# Mutating a minibinder against a Neisseriales DUF4864 protein

The surface covered by the binder centred on a short helical segment of the target, a DUF4864 domain-containing protein from Neisseriales. Tryptophan, methionine and leucine side chains made this patch largely hydrophobic, and a second helix and nearby strands bordered it. All structures and binding effects described here came from computation rather than experiment.

Target sequence: MRKIVTFLIIIYSTNALALAREFPANTIFAILKSVNYPQITIQEIPSNWGSSMLGLFFLSSATMQMTPASILRDQNNNNQVQNYIYNIINQPVAIQPDYQGRVWLIWYLTDEETHWIINNKYNIWK

Starting binder, 94 residues: SLYQLRKRIGDMMDEAAPSYSIKEMSEVLELLKRYLKLGGAKKLAEVVDSGASPVDLVDMMLRVAEKMKAAGDDSDEILAAAAEEEAEELIAQQ

In silico complex, binder last:
């Protein structure tokens, strides 16, 4: 009885920490700040509100280009038309770049995924 | 001091953050900074001193955001009035 409960707790704990989706190592995690199609502006995901309240922290920004082949996926991992990009402004996203650094695939992240990325200290912005 | 108040509020926000989306926390941050510029430091200190939890503080500010949306007005006057009202209600609940 106790061994079964321990096993279930380990499985549950592992699943609670795992992302629903797997992201390749070169994935960019960011906030989608603005869209001037095909250009998007992305920003570092905020993770320290105390420093922000004190004015001690500045978030980096960058631009990327979408293409007609760019794939968009919602929080349920369903494909969306490219016009969906306007629905996810100011939301956390994961971006897989192509060889030229343009947007190949962009995911609208869940809150759970975003918190996991922050807690695992992924600093892929640099 | 104002610095100590901002630090305390920031610590409360960091503690509450896992319960909220990045969008919600960003909105709360913006409104808190605006309210402090409008002279809200005394009222916010009263909220903190009343024993309000970190979640209570964030929820208070999200209700302020909802009141501003309902009014259709993002002015400093509406913000200050809504923040004063919501803060008094929270203090009274303690």

The binder's first two helices and their connecting loop faced target residues W49 to L54, with further contacts around I31 and H115. Each round mutated the template, the best design so far, and was compared with it. Mutations always refer to the binder.

## 1. Y3F, I9K and L29E

Y3F, I9K and L29E together gave a large predicted loss, with no reliable binding pose. In the template, Y3 and I9 of helix 1 touched target L54 and M53, respectively, while L29 of helix 2 lay against target W49, S52 and M53. Placing charges on this greasy patch probably cost more than removing the tyrosine hydroxyl.

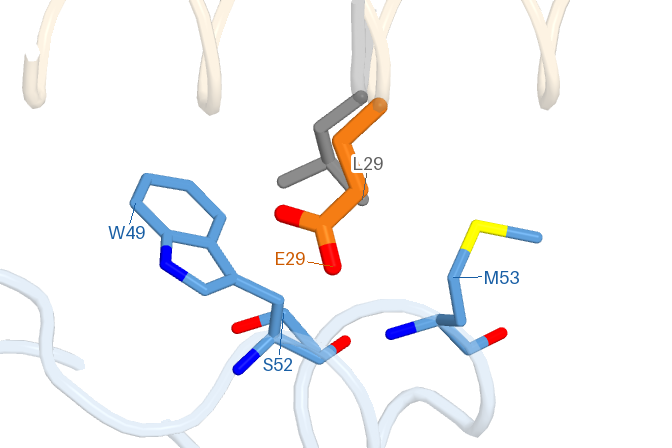
L29E overlaid on the earlier pose beside target W49, S52 and M53, with the old side chain gray, the new one orange and target residues blue. These views use one predicted model apiece and draw its polar contacts as dashes; some don't hold up in repeat predictions, and the text doesn't count them.

## 2. R6H and Y20L

With R6H and Y20L, the design ranked far lower and could not be placed with confidence. Binder R6 had hydrogen-bonded to the backbone of target M53, which a shorter histidine might not reach. Loop residue Y20 had bonded to target H115 through its backbone, so that contact did not explain any cost of leucine.

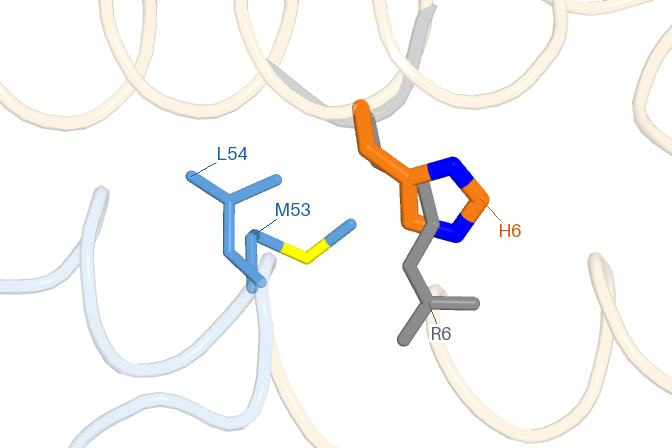
R6H overlaid on the earlier pose near target M53 and L54.

## 3. G10A and A17H

G10A and A17H, both in helix 1, were predicted to be very harmful and left the pose uncertain. Binder G10 had grazed target W49, G50 and M53, and A17 had grazed target W49 and H115. Both mutations added bulk, and even a methyl group can obstruct a helix that approaches closely at a glycine.

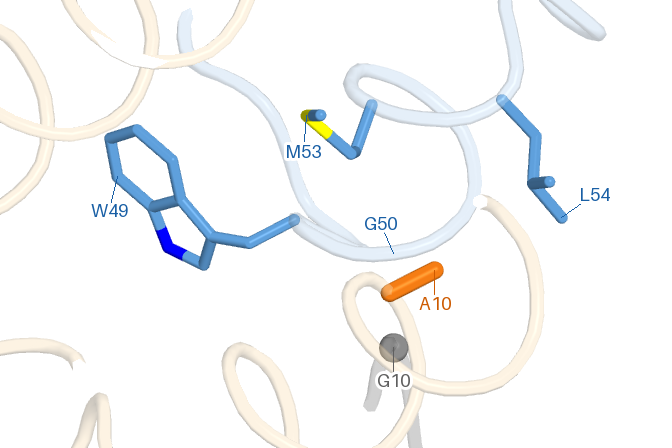
G10A beside target W49, G50, M53 and L54.

## 4. D14L, I22Q and K33N

Predicted affinity fell sharply with D14L, I22Q and K33N, and no dependable pose emerged. Binder D14 had hydrogen-bonded to the backbone of target W49 and G50, which a leucine side chain cannot do. Glutamine brought a polar group where I22 had met target I31, I45, P46 and T114. Asparagine shortened a lysine that had reached the backbone of target S52. Any of these could have contributed.

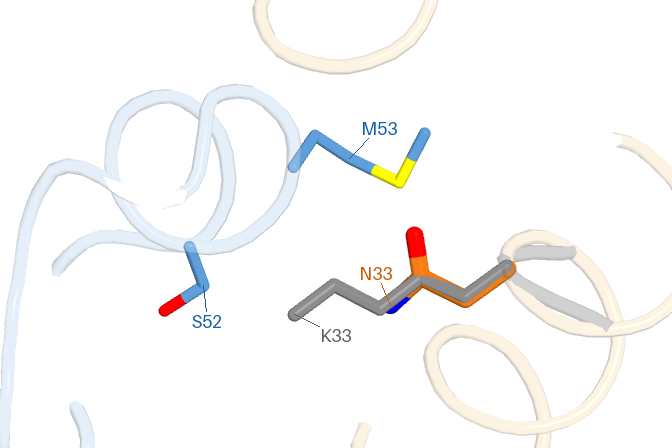
K33N overlaid on the earlier pose near target S52 and M53.

## 5. K7I, D14W and S21K

The variant carrying K7I, D14W and S21K ranked far below the template and lacked a credible pose. Binder K7 and S21 had only brushed target L54 and D111, respectively. The likelier cause was D14W, which replaced a small acceptor for the target's backbone NH groups with a bulky ring.

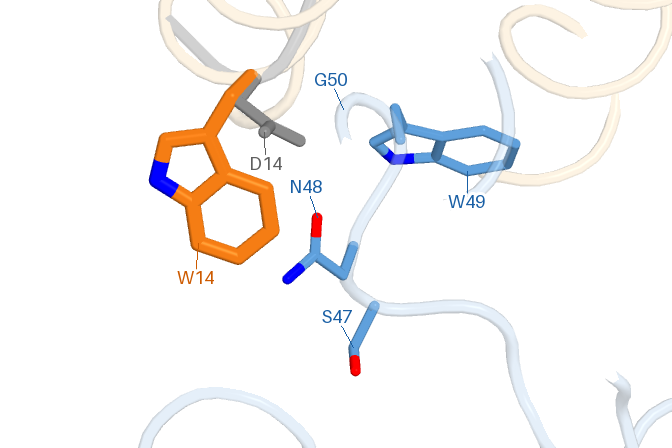
D14W overlaid on the earlier pose beside target S47, N48, W49 and G50.

## 6. G10A and D14E

Combining G10A with D14E produced a large predicted loss and an unresolved pose. Glutamate preserved the carboxylate that had bonded to target W49 and G50, although on a longer arm. G10A had now appeared in two unfavourable variants, suggesting little room over target G50, but it was never tested alone.

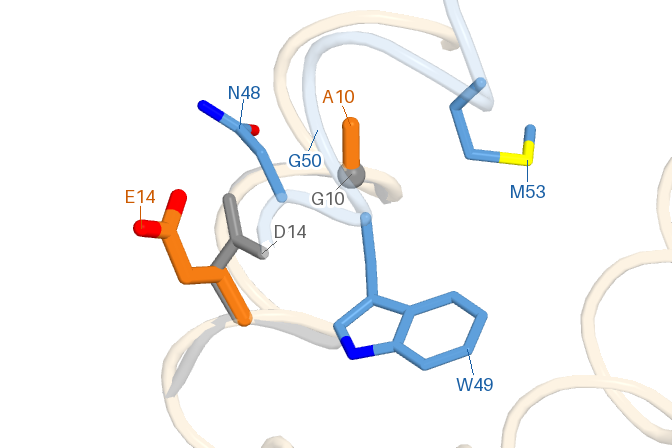
D14E and G10A overlaid on the earlier pose near target N48, W49, G50 and M53.

## 7. A17H and S26I

A17H with S26I ranked lower than the template. Both positions had only skimmed target W49; now H17 rested against it, and I26 in helix 2 met target I31 and W49. Binder K23 reached target Q91 and binder E30 formed a salt bridge with target K33, while binder I22 lost target P46. These mostly added contacts did not explain the decline.

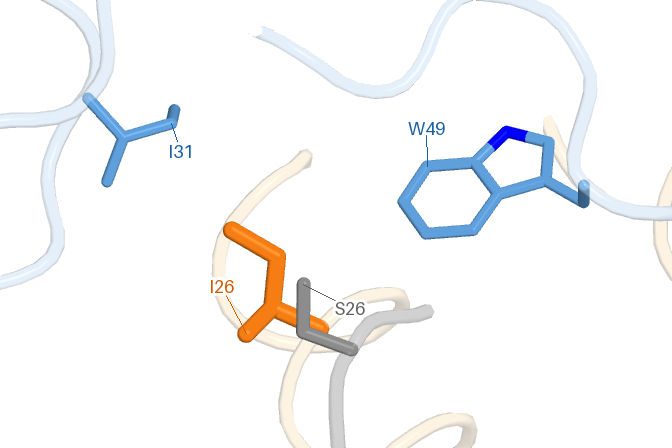
S26I beside target I31 and W49.

## 8. I9L, L29F and L32K

I9L, L29F and L32K were predicted to be strongly harmful, with no trustworthy pose. All three original side chains had touched target M53. Leucine was a conservative replacement at position 9, but phenylalanine may have crowded position 29, and lysine put a charge beside the methionine. The starting design remained the template.

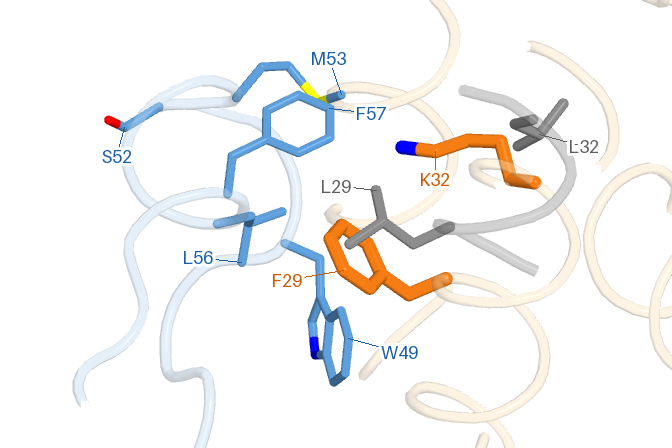
L29F and L32K near target W49, S52, M53, L56 and F57.

## 9. D14E, I22F and L29A

D14E, I22F and L29A gave a large predicted gain and became the new template. Binder E14 kept the backbone bonds to target W49 and G50. F22 retained target I31, P46 and T114, added W49, M53, P92 and I118, and bonded through its backbone to target D111. A29 touched only target M53.

The pose shifted. Binder M13 gained target L54, and A17 gained contact with target W49 and a backbone bond to H115. Binder Y3, R6 and I9 lost their original contacts. A larger side chain at 22 and a smaller one at 29 may have let helix 2 settle more snugly, although no mutation was isolated.

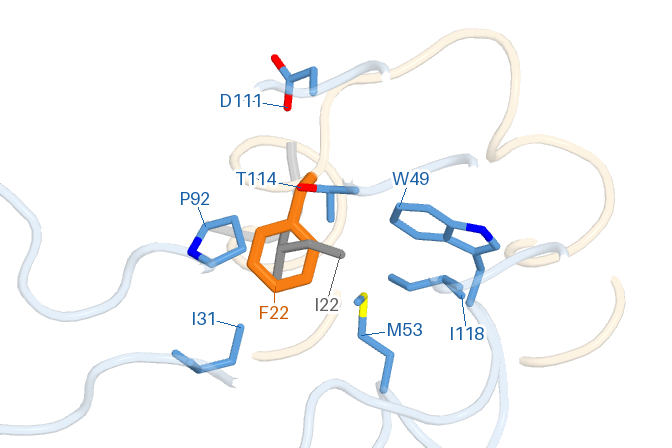
I22F among target I31, W49, M53, P92, D111, T114 and I118.

## 10. Y20F and K33R

Although conservative, Y20F and K33R lowered predicted affinity greatly and left no convincing pose. Binder Y20 had bonded to target H115 through its backbone, and K33 now lay against target L54 in the template. Neither contact clearly explained why losing a hydroxyl or adding a guanidinium group should matter so much.

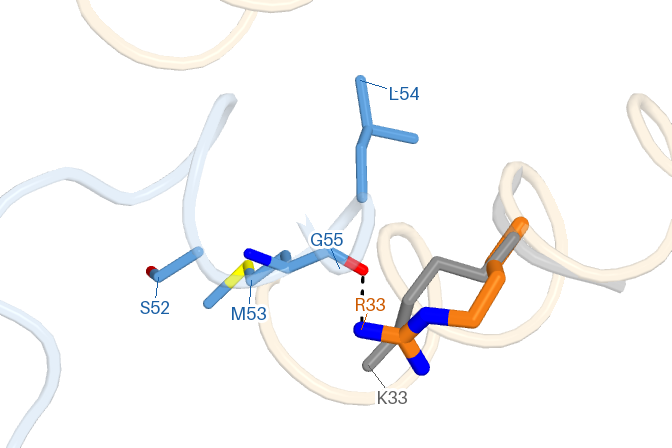
K33R near target S52, M53, L54 and G55.

## 11. A17H and A80E

Predicted affinity rose with A17H and A80E, and both were carried forward. Binder H17 stayed against target W49 and formed new hydrogen bonds to W49 and N119, suiting a site that offered both a ring and polar partners. Position 80, in helix 5, had no stable target contact before or after, making histidine the likelier contributor. Its presence in the losses of rounds 3 and 7 suggested that any benefit depended on the pose or accompanying mutations.

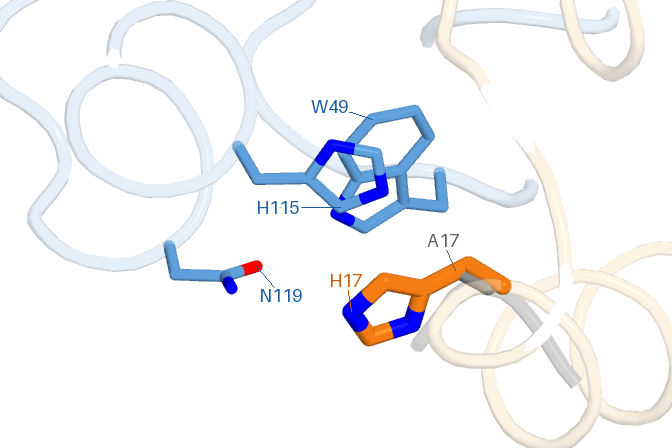
A17H beside target W49, H115 and N119.

## 12. G10S and M25F

G10S and M25F sent the design far down the ranking, without a reliable pose. Binder G10 had lightly touched target G50, S51 and L54, and serine, like alanine earlier, may not have fitted. M25 in helix 2 had lain against target W49 and M53, where a rigid ring might adapt less readily than methionine.

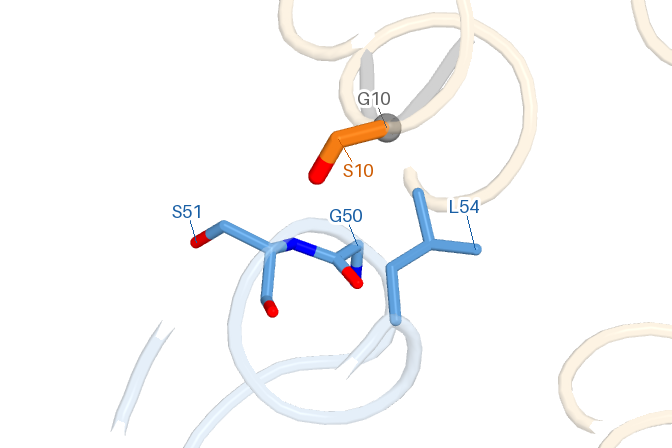
G10S overlaid on the earlier pose beside target G50, S51 and L54.

## 13. E14V and F22V

A large predicted loss followed E14V and F22V, and the pose became uncertain. Valine could not reproduce the bonds from binder E14 to the backbone of target W49 and G50. It was also probably too small to fill the hollow that F22 had occupied among target I31, W49, P92 and I118.

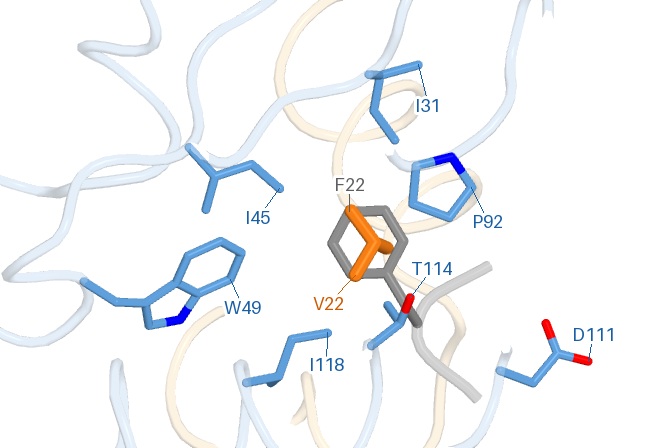
F22V among target I31, I45, W49, P92, D111, T114 and I118.

## 14. R6Y and A29V

The R6Y and A29V variant ranked much lower. Position 6 moved from target L56 to M53, and V29 spread from target M53 onto W49 and S52. The pose shifted, restoring the early contacts of binder Y3 and I9 and bringing S26 against target W49. Meanwhile, binder M13 lost target L54, and E14 lost its packing against W49 and its bond to G50. Extra bulk at 29 may have pushed the binder back toward its starting arrangement.

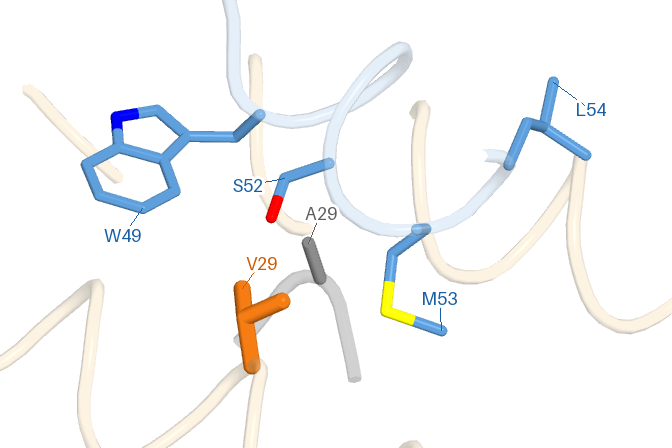
A29V beside target W49, S52, M53 and L54.

## 15. E14F, Y20F and K33E

E14F, Y20F and K33E were predicted to be highly harmful. Binder F14 touched target I118 in place of the bonds to W49 and G50, F20 kept its backbone bond to target H115, and E33 left target L54. Binder H17 lost its bond to target W49 while gaining packing against H115 and I118, and F22 lost target M53 and I118. The new hydrophobic contacts apparently could not replace the polar anchoring.

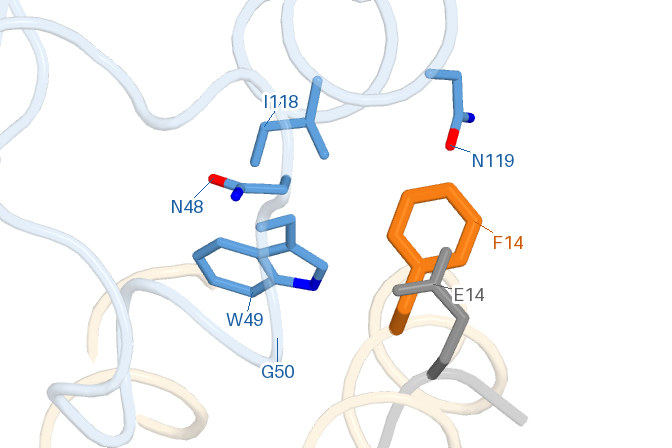
E14F near target N48, W49, G50, I118 and N119.

## 16. M13V, Y20R and S21E

With M13V, Y20R and S21E, predicted affinity dropped steeply. Binder V13 touched target W49 instead of L54, and R20 preserved the backbone bond to target H115. E21 placed a negative charge close to target D111, a probable repulsion. Binder E14 gained a salt bridge to target K121, but H17 traded its W49 bond for packing against target H115 and I118. Binder F22 and L32 lost target M53 and L54, respectively.

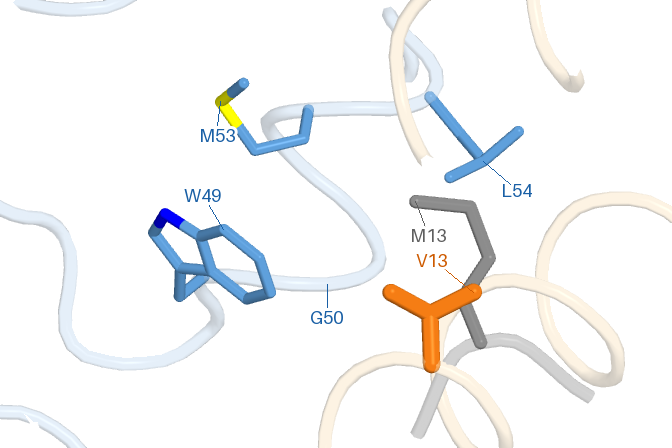
M13V near target W49, G50, M53 and L54.

## 17. H17I and A29M

H17I and A29M brought a large predicted loss, with no confidently modelled complex. Isoleucine could not make the side-chain bonds of binder H17 to target W49 and N119. Methionine again enlarged position 29, where alanine may have allowed a close approach to target M53.

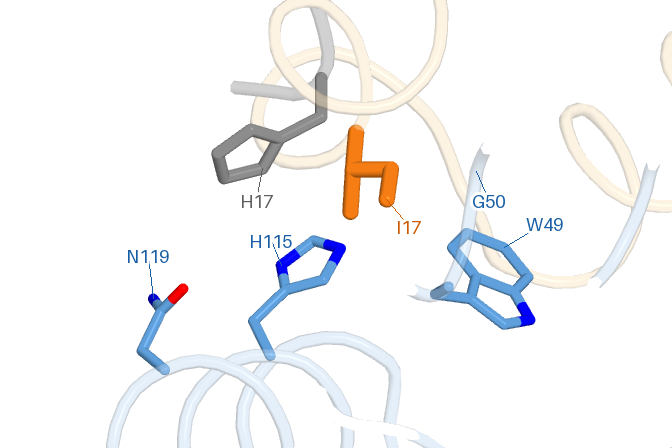
H17I beside target W49, G50, H115 and N119.

## 18. R6Q and F22W

R6Q and F22W ranked higher, and this design became the template. Binder Q6 touched target L56, as arginine had. W22 kept the contacts of phenylalanine, reached target P46 and added a hydrogen bond to the backbone of target N90. The indole's larger face and NH donor plausibly explained the gain, although a contribution from R6Q could not be excluded.

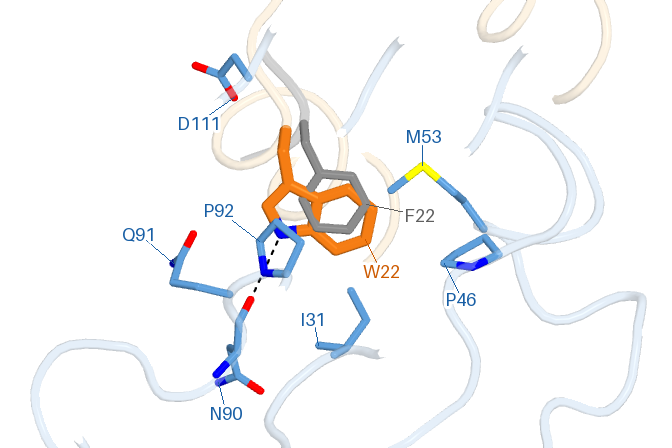
F22W among target I31, P46, M53, N90, Q91, P92 and D111.

## 19. W22T and A29V

W22T and A29V ranked far lower and yielded no dependable pose. Threonine removed the ring that had spanned target I31, P92 and I118 and bonded to N90, while valine added bulk beside target M53. Both ran against the large-at-22, small-at-29 pattern of the better designs.

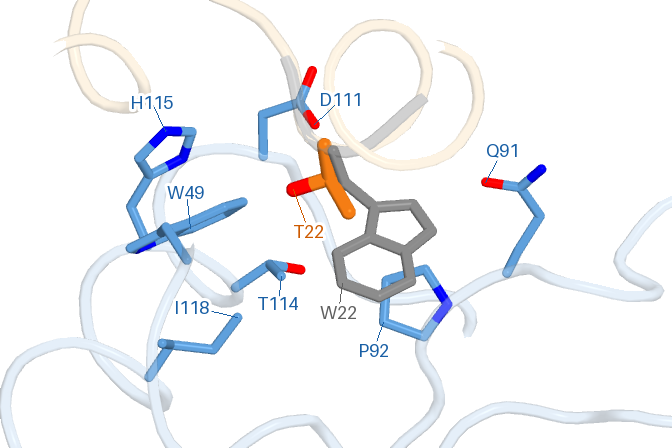
W22T overlaid on the earlier pose near target W49, Q91, P92, D111, T114, H115 and I118.

## Final design and target preferences

The best design came from round 18. It carried R6Q, D14E, A17H, I22W, L29A and A80E, ranked far above the start and had a confidently predicted interface.

Final binder: SLYQLQKRIGDMMEEAHPSYSWKEMSEVAELLKRYLKLGGAKKLAEVVDSGASPVDLVDMMLRVAEKMKAAGDDSDEILEAAAEEEAEELIAQQ

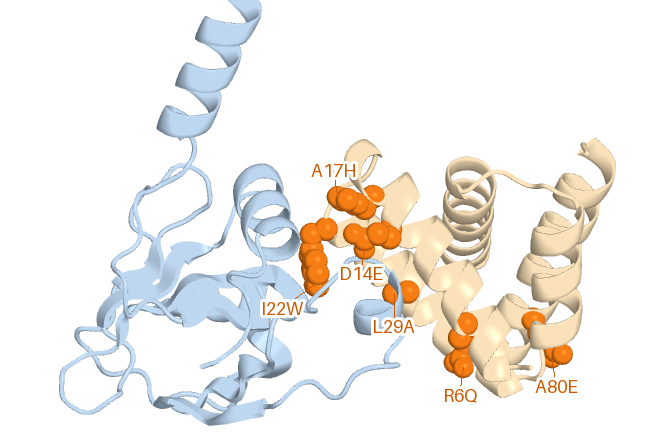
The final complex, with the target pale blue, the binder pale orange and side chains that differ from the start as orange spheres.

The predictions favoured a large aromatic residue at binder position 22, preferably tryptophan, filling the hollow among target I31, W49, P92 and I118 and bonding to N90. They paired it with alanine at 29, over target M53. A carboxylate at 14 anchored the backbone of target W49 and G50, and in the final pose histidine at 17 linked target W49 and N119. Binder I9, M13, M25, L32 and K33 supplied nonpolar packing around target W49, M53 and L54, while the backbone at 20 held target H115.

The predictions disfavoured hydrophobic replacements at 14, small or polar residues at 22, added bulk at 10 or 29, new charges against target M53, and an acid at 21 beside target D111. Because every round combined mutations, these preferences were inferred from recurring patterns and modelled contacts.